Side-chain changes in a nanobody against a Streptomyces DUF5133 protein

The site on this Streptomyces DUF5133 domain-containing protein is mostly helical, with leucines scattered among polar and charged side chains. A nanobody must cover the nonpolar surface without leaving buried polar groups short of hydrogen-bond partners. All structures and binding effects here are model predictions, and experiments could show otherwise.

Target sequence: MLTPSPDVMRTLLARYNELQLRHSQDSDYELQRSLEDVTYTLCVSTGTRTVHDALLAADSILRKAASEEEAAAGIPVQRMTGARPAIPKPRTL

Starting nanobody: EVQLVESGGGLVQPGGSLTLSCAASGFDVYFYLIAWYRQAPGKKRELVAGIAFGGPTYYMDSVKGRFTISRDNAKNSVYLQMNSLRAEDTAVYYCARLPLTGPGEDDYDHWGQGTLVTVSS

This is the structural model for those sequences.
Amino acid sequence: MLTPSPDVMRTLLARYNELQLRHSQDSDYELQRSLEDVTYTLCVSTGTRTVHDALLAADSILRKAASEEEAAAGIPVQRMTGARPAIPKPRTL
Amino acid sequence: EVQLVESGGGLVQPGGSLTLSCAASGFDVYFYLIAWYRQAPGKKRELVAGIAFGGPTYYMDSVKGRFTISRDNAKNSVYLQMNSLRAEDTAVYYCARLPLTGPGEDDYDHWGQGTLVTVSS
């Protein structure tokens, strides 16, 4: 099962965050287009239909990666790829 | 419904400190970019600090090293710790949730009512 690497996900999220902040200060067409492109990529990369669900999936990926890095203080994490994610459920709206 | 309620503003002397709170309801602060803005009389509203999904923070240059934004997911709240306050920091401070944009989203920015910070001797 293909999932985005944690590094790819962090890069996409950093770009998303940067564009959100810039857009909030000075909304222009090119920033809006860039923001739409990055959110589309987030959705495709996570297999989701909405940005909200893409962020939920990204949280799962990143929490799993952080947990595996901690656990691998004596064991290589890559051999345990696919192990259970330990991400807390987001609060409901 | 989405609500943001600011508190913690007040009168403080130069060099003093204040903590602003933004209590959110109707959504999970963890998944949104939450930002503090400020507006002084006769001036444009400006972005002060933000905290994004995943934890990255952002600060305007004039507040770096003096202000710290943080998030408490259990209380669904965002905080702005303001230290070494100066007269130029006097403004109404607003907490905002920036919109999700992109596939499947029809969202807009949400703002609180504002809390006044006055830095004066």

Numbering is sequential along each chain and follows no antibody scheme. Changes are always in the nanobody and are made to the parent, the best design so far.

Design 1. A52->Y alters a CDR2 contact with target N17, and P103->E replaces a CDR3 proline that rests against target T39, Y40 and C43 and shares a backbone hydrogen bond with V51. The pair is predicted to weaken binding greatly. No reliable pose emerges, so crowding by tyrosine and burial of glutamate are only possible explanations.

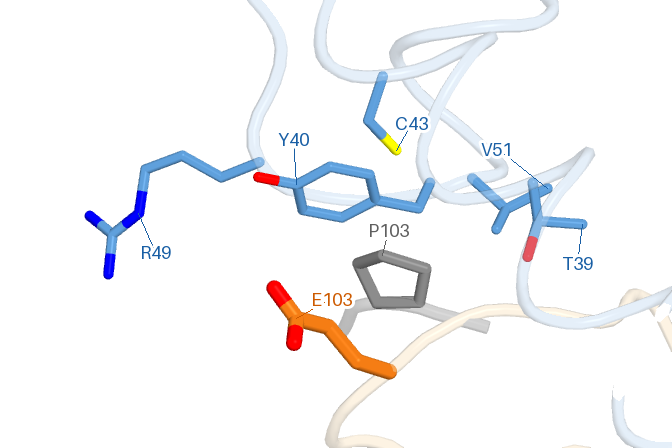
P103->E overlaid on the parent's pose near target T39, Y40, C43 and V51, with the old side chain gray, the new orange and target residues blue. Dashes in these pictures mark polar contacts in a single prediction; a bond that most other predictions lack is treated as absent in the text.

Design 2. F53->Y adds a hydroxyl to a ring lying against target L13, L55 and D59, while P56->H replaces a proline grazing target N17. This design is predicted to bind worse. Its placement is uncertain, but the hydroxyl may suit the leucines poorly, or CDR2 may need the proline's rigidity.

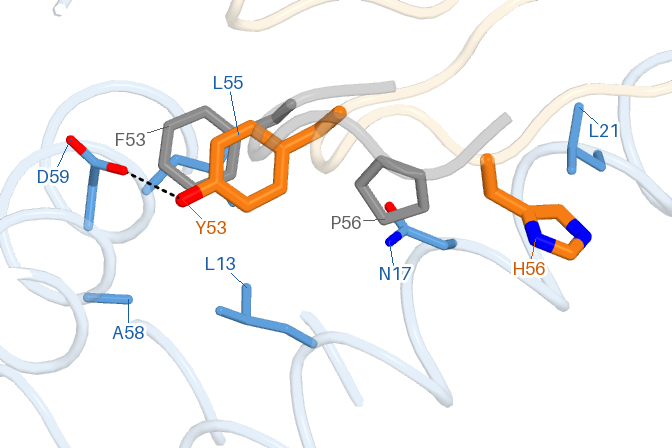
F53->Y and P56->H near target L13, N17, L55 and D59.

Design 3. In CDR1, F31->L removes a ring covering target L55 and L56, and Y32->R replaces a marginal contact with target H52. Predicted binding is essentially unchanged. The nanobody shifts, its L31 skims target L56, its R32 has no stable partner, and its L98 reaches target L21, perhaps offsetting the lost packing.

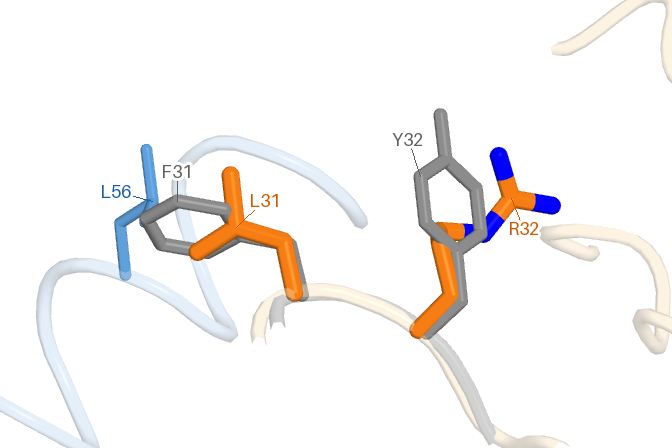
F31->L and Y32->R with target L56, the parent overlaid on the new pose.

Design 4. F31->G deletes that same ring, and Y58->E puts an acid where tyrosine meets target L21. Together they are computed to be unfavorable. E58 still meets target L21 and nanobody L100 gains target V51, but G31 hardly reaches target L55. Lost nonpolar coverage is a plausible cause, although the new charge may contribute.

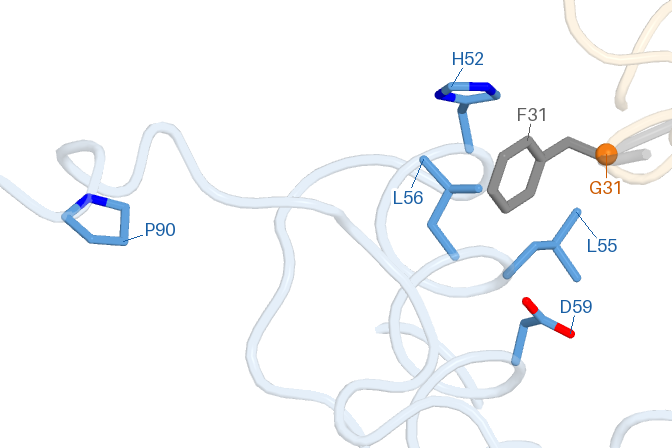
F31->G near target H52, L55, L56 and D59.

Design 5. F53->K introduces a charge beside target L13, L55 and D59, and G104->S replaces a glycine brushing target R49 and T50. The changes are predicted to be harmful. No dependable pose results; burying lysine among leucines may cost more than pairing with target D59 could repay.

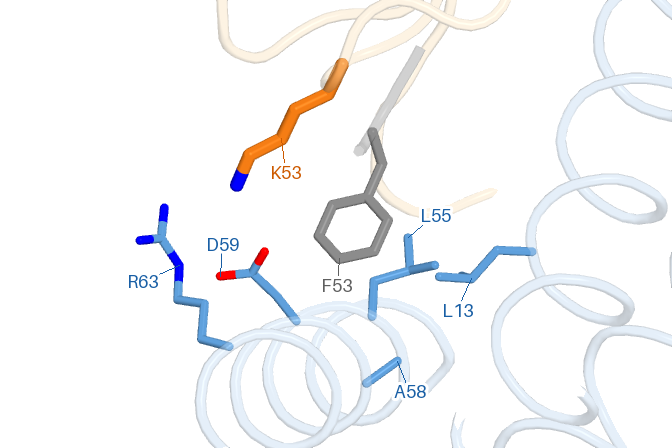
F53->K near target L13, L55, D59 and R63.

Design 6. T101->V removes a hydroxyl beside target L35, and P103->N replaces the proline on target T39, Y40, C43 and V51. The computed effect is neutral. V101 retains target L35, while N103 makes only glancing contacts, suggesting that the proline's packing is dispensable here.

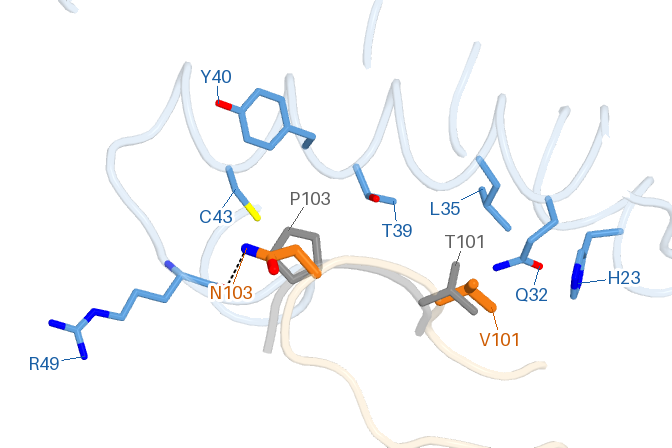
T101->V and P103->N near target L35, T39, Y40 and C43.

Design 7. L33->V shortens a side chain against target Q20 and L21, and F53->L replaces the ring on target L13, L55 and D59. Both together are predicted to be harmless. V33 keeps target L21, nanobody F31 gains target D59, and nanobody L98 gains target Q20 and L21. L53 still covers both target leucines, so nonpolar reach may matter more than aromaticity.

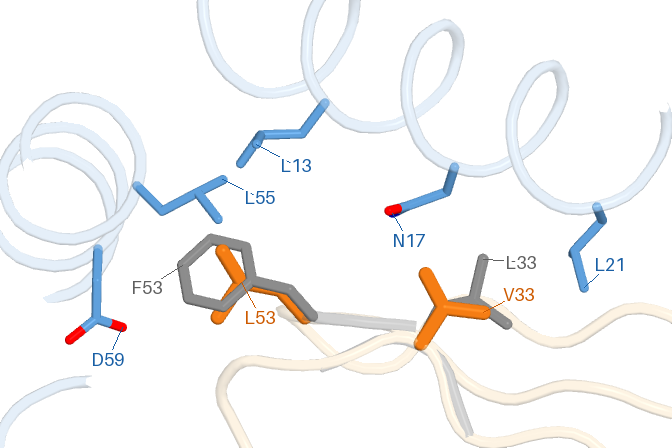
L33->V and F53->L near target L13, L21 and L55, the parent overlaid on the new pose.

Design 8. Y58->S removes a ring from target L21, and G102->P stiffens CDR3 where it skims target T39 and V51. The design is predicted to bind about as well as the parent. In a shifted pose, P102 meets target L35 and E36, and nanobody L100 gains target V51, L55 and a backbone hydrogen bond to Y16. These gains may balance nanobody P103 losing target T39, C43 and V51.

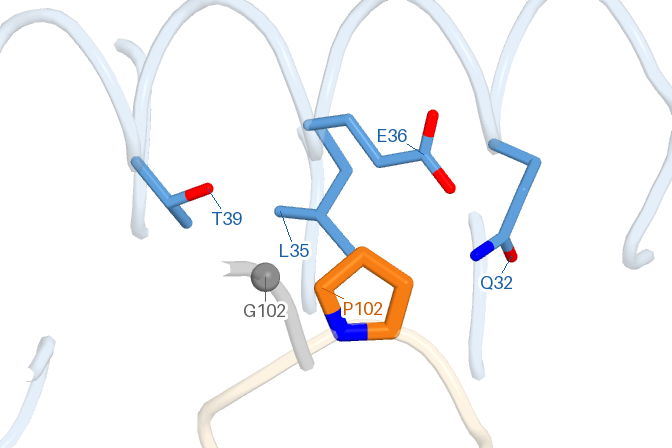
G102->P near target Q32, L35, E36 and T39, the parent overlaid on the new pose.

Design 9. Y32->F and L100->I alter two neighbors of target H52, the first touching it lightly and the second firmly. Little changes in predicted binding. F32 has no lasting contact and I100 moves to target V51, apparently an even exchange.

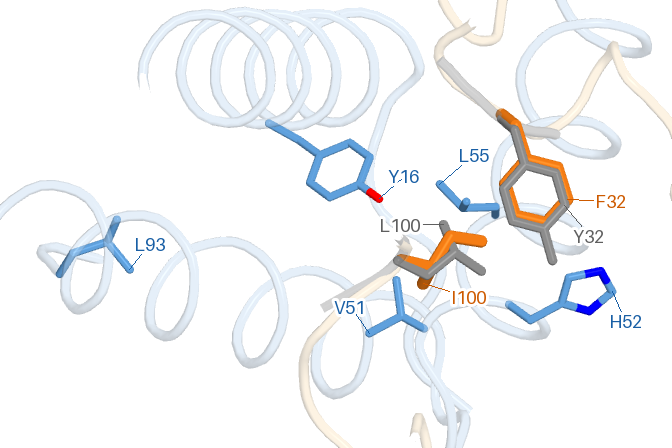
L100->I and Y32->F with target Y16, V51, H52 and L55.

Design 10. Y30->T removes a tyrosine that lies against and hydrogen-bonds to target D59, while L33->K replaces the leucine on target Q20 and L21. The result is computed to be strongly unfavorable. Without a trustworthy pose, either the lost bond or a partly buried charge could be responsible.

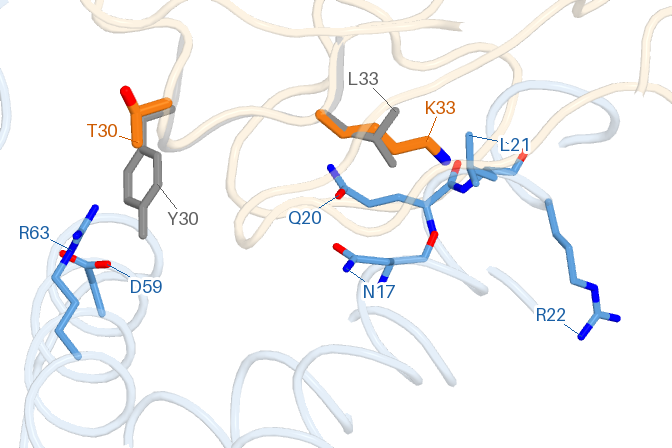
Y30->T and L33->K overlaid on the parent's pose near target Q20, L21 and D59.

Design 11. G26->M alters a position with no regular contact, and F53->G strips the ring from target L13, L55 and D59. Binding is predicted to weaken. The pose is unresolved, but uncovering the leucines seems the likelier cause.

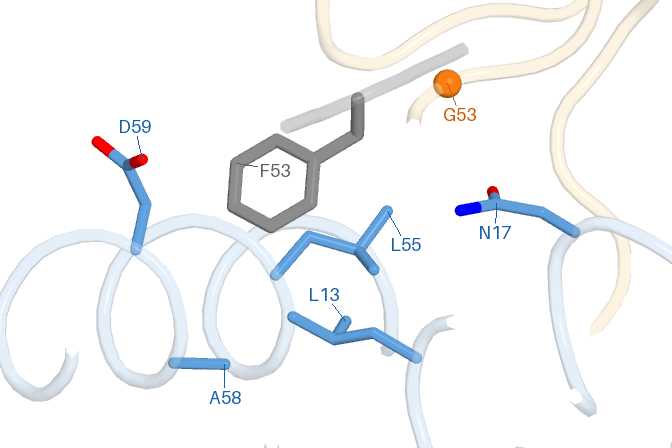
F53->G near target L13, L55 and D59.

Design 12. D28->N neutralizes a residue without a steady partner, and G102->A adds a methyl where glycine grazes target T39 and V51. The pair is computed to make little difference. A102 settles against target V51, possibly compensating as nanobody P103 releases target T39, C43 and V51.

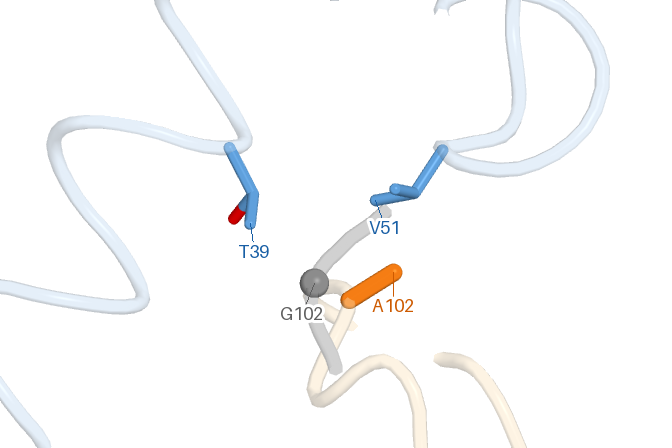
G102->A near target T39 and V51.

Design 13. F31->A truncates the ring on target L55 and L56, and P56->H replaces the proline near target N17. The combination is predicted to be harmful. Neither new residue holds a contact. As with glycine, position 31 may be too small, although H56 also appears in design 2 and could share the blame.

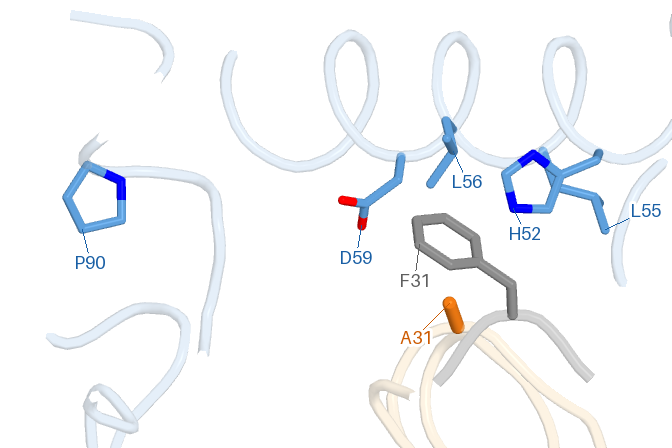
F31->A near target H52, L55 and L56.

Design 14. F53->V shortens the side chain on target L13, L55 and D59, and E105->W replaces a glutamate hydrogen-bonded to the backbone of target V51 and H52. This design is predicted to bind worse. W105 lies along target T50, V51 and H52, but V53 merely brushes target N17. Valine probably lacks the reach of leucine, and the lost hydrogen bonds may add to the cost.

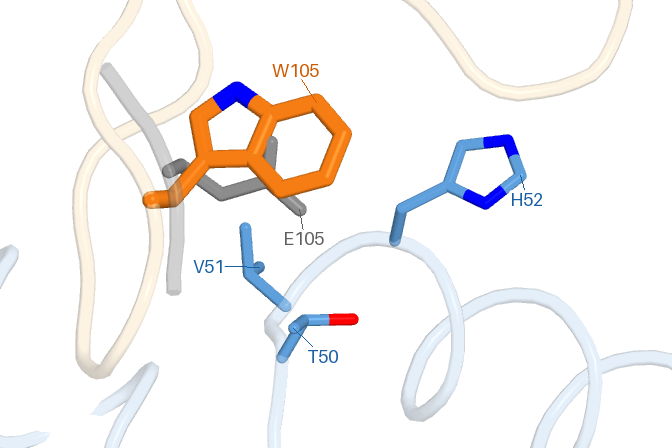
E105->W near target T50, V51 and H52.

Design 15. F53->Q and L98->N substitute amides for the ring on target L13, L55 and D59 and the leucine on target S24. They are predicted to weaken binding sharply. No pose is secure, but polar amides plausibly gain less from burial than the groups they replace.

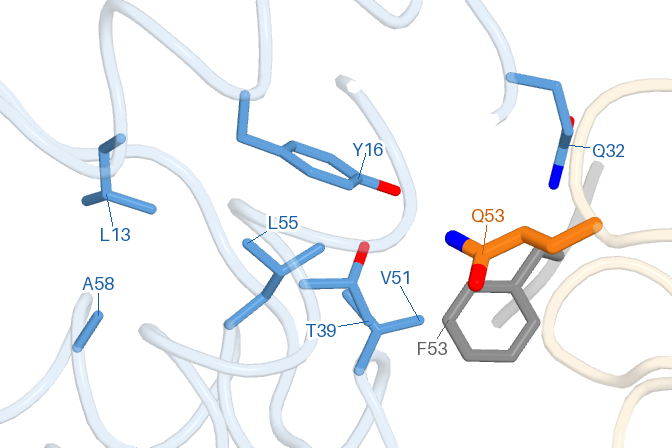
F53->Q with target residues including L13, L55 and A58.

Design 16. The parent is still the starting nanobody. L100->Q replaces the leucine on target H52, and T101->F enlarges the residue on target L35. The design is predicted to bind far better and becomes the parent. The pose shifts: Q100 lies against target Y16 and V51, while F101 spans target H23, Q32 and L35 and hydrogen-bonds through its backbone to T39. Nanobody F31 gains target H52, although nanobody P103 leaves target T39 and nanobody E105 loses its bonds to the target backbone. The ring's broader packing may outweigh these losses, but neither change is tested alone.

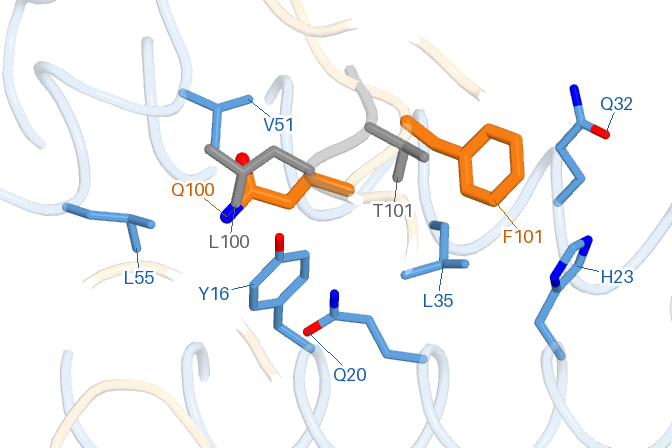
L100->Q and T101->F near target Y16, H23, Q32, L35 and V51.

Design 17. I34->V trims a residue with no stable target contact, and A52->L enlarges the one against target N17. The pair is computed to be favorable and is carried forward. L52 stays on target N17, and V34 remains out of contact. Nanobody Y37 and Y58 gain hydrogen bonds to the target's S24 backbone and Q25, respectively, and nanobody L47 meets target S24. Packing is lost between nanobody L33, F53 and Q100 and target L21, D59 and Y16, respectively. Leucine may fill space better, or either change may subtly reseat the framework.

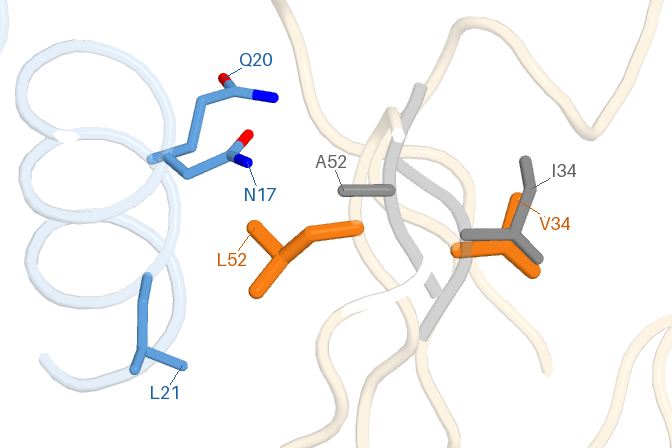
A52->L and I34->V with target N17, Q20 and L21.

Design 18. Q100->W replaces a glutamine that now hydrogen-bonds to target Y16 and touches V51, while P103->W replaces the proline on target C43 and the V51 backbone. The changes are predicted to be very harmful. W100 covers target V51, H52 and L55, and W103 meets target Y40 and C43, with a backbone hydrogen bond to T39. Nanobody F101 loses its own bond to target T39, and nanobody L47 leaves target S24. The bulky rings may disrupt the loop's hydrogen bonding by more than their packing repays.

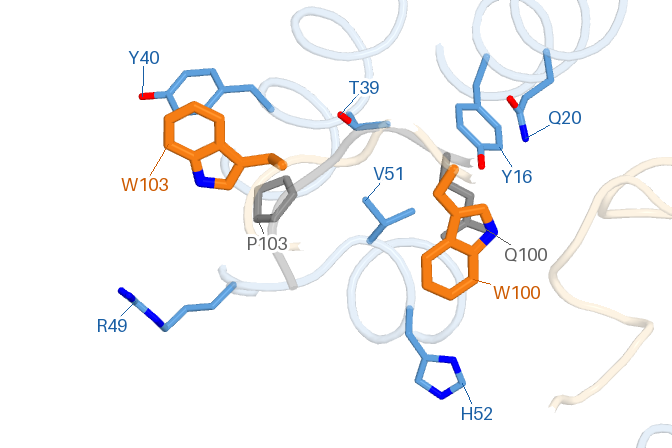
Q100->W and P103->W near target Y16, T39, Y40, V51 and H52.

Design 17 is the best overall. It carries I34->V, A52->L, L100->Q and T101->F, has a confidently modelled interface, and is predicted to bind far better than the start.

Final nanobody: EVQLVESGGGLVQPGGSLTLSCAASGFDVYFYLVAWYRQAPGKKRELVAGILFGGPTYYMDSVKGRFTISRDNAKNSVYLQMNSLRAEDTAVYYCARLPQFGPGEDDYDHWGQGTLVTVSS

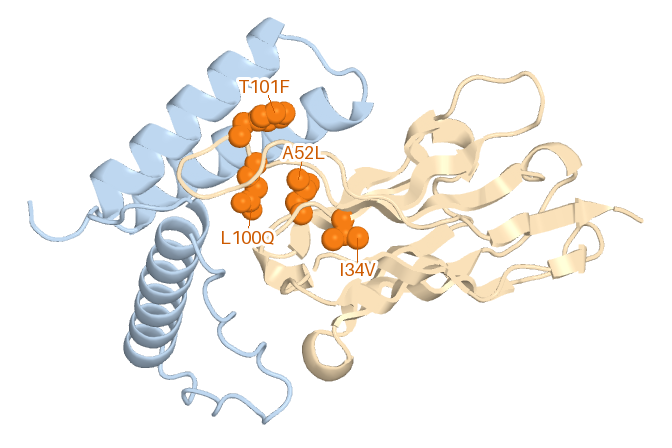
The final complex, with the target pale blue, the nanobody pale orange and side chains that differ from the start as orange spheres.

The predictions favor substantial nonpolar side chains, phenylalanine or leucine, at nanobody positions 31 and 53, facing target L13, L55 and L56. In CDR3 they favor Q100 with F101, giving an amide for target Y16 and a ring for target H23, Q32 and L35. They also favor L52 against target N17, together with nanobody V34. Nanobody Y30, Y37 and Y58 supply hydrogen bonds, and nanobody L33 and L98 add packing.

Because every change comes paired, the cautions are inferences. The predictions argue against small or polar residues at nanobody position 53, very small ones at 31, and the combinations T30 with K33, Y52 with E103, and W100 with W103.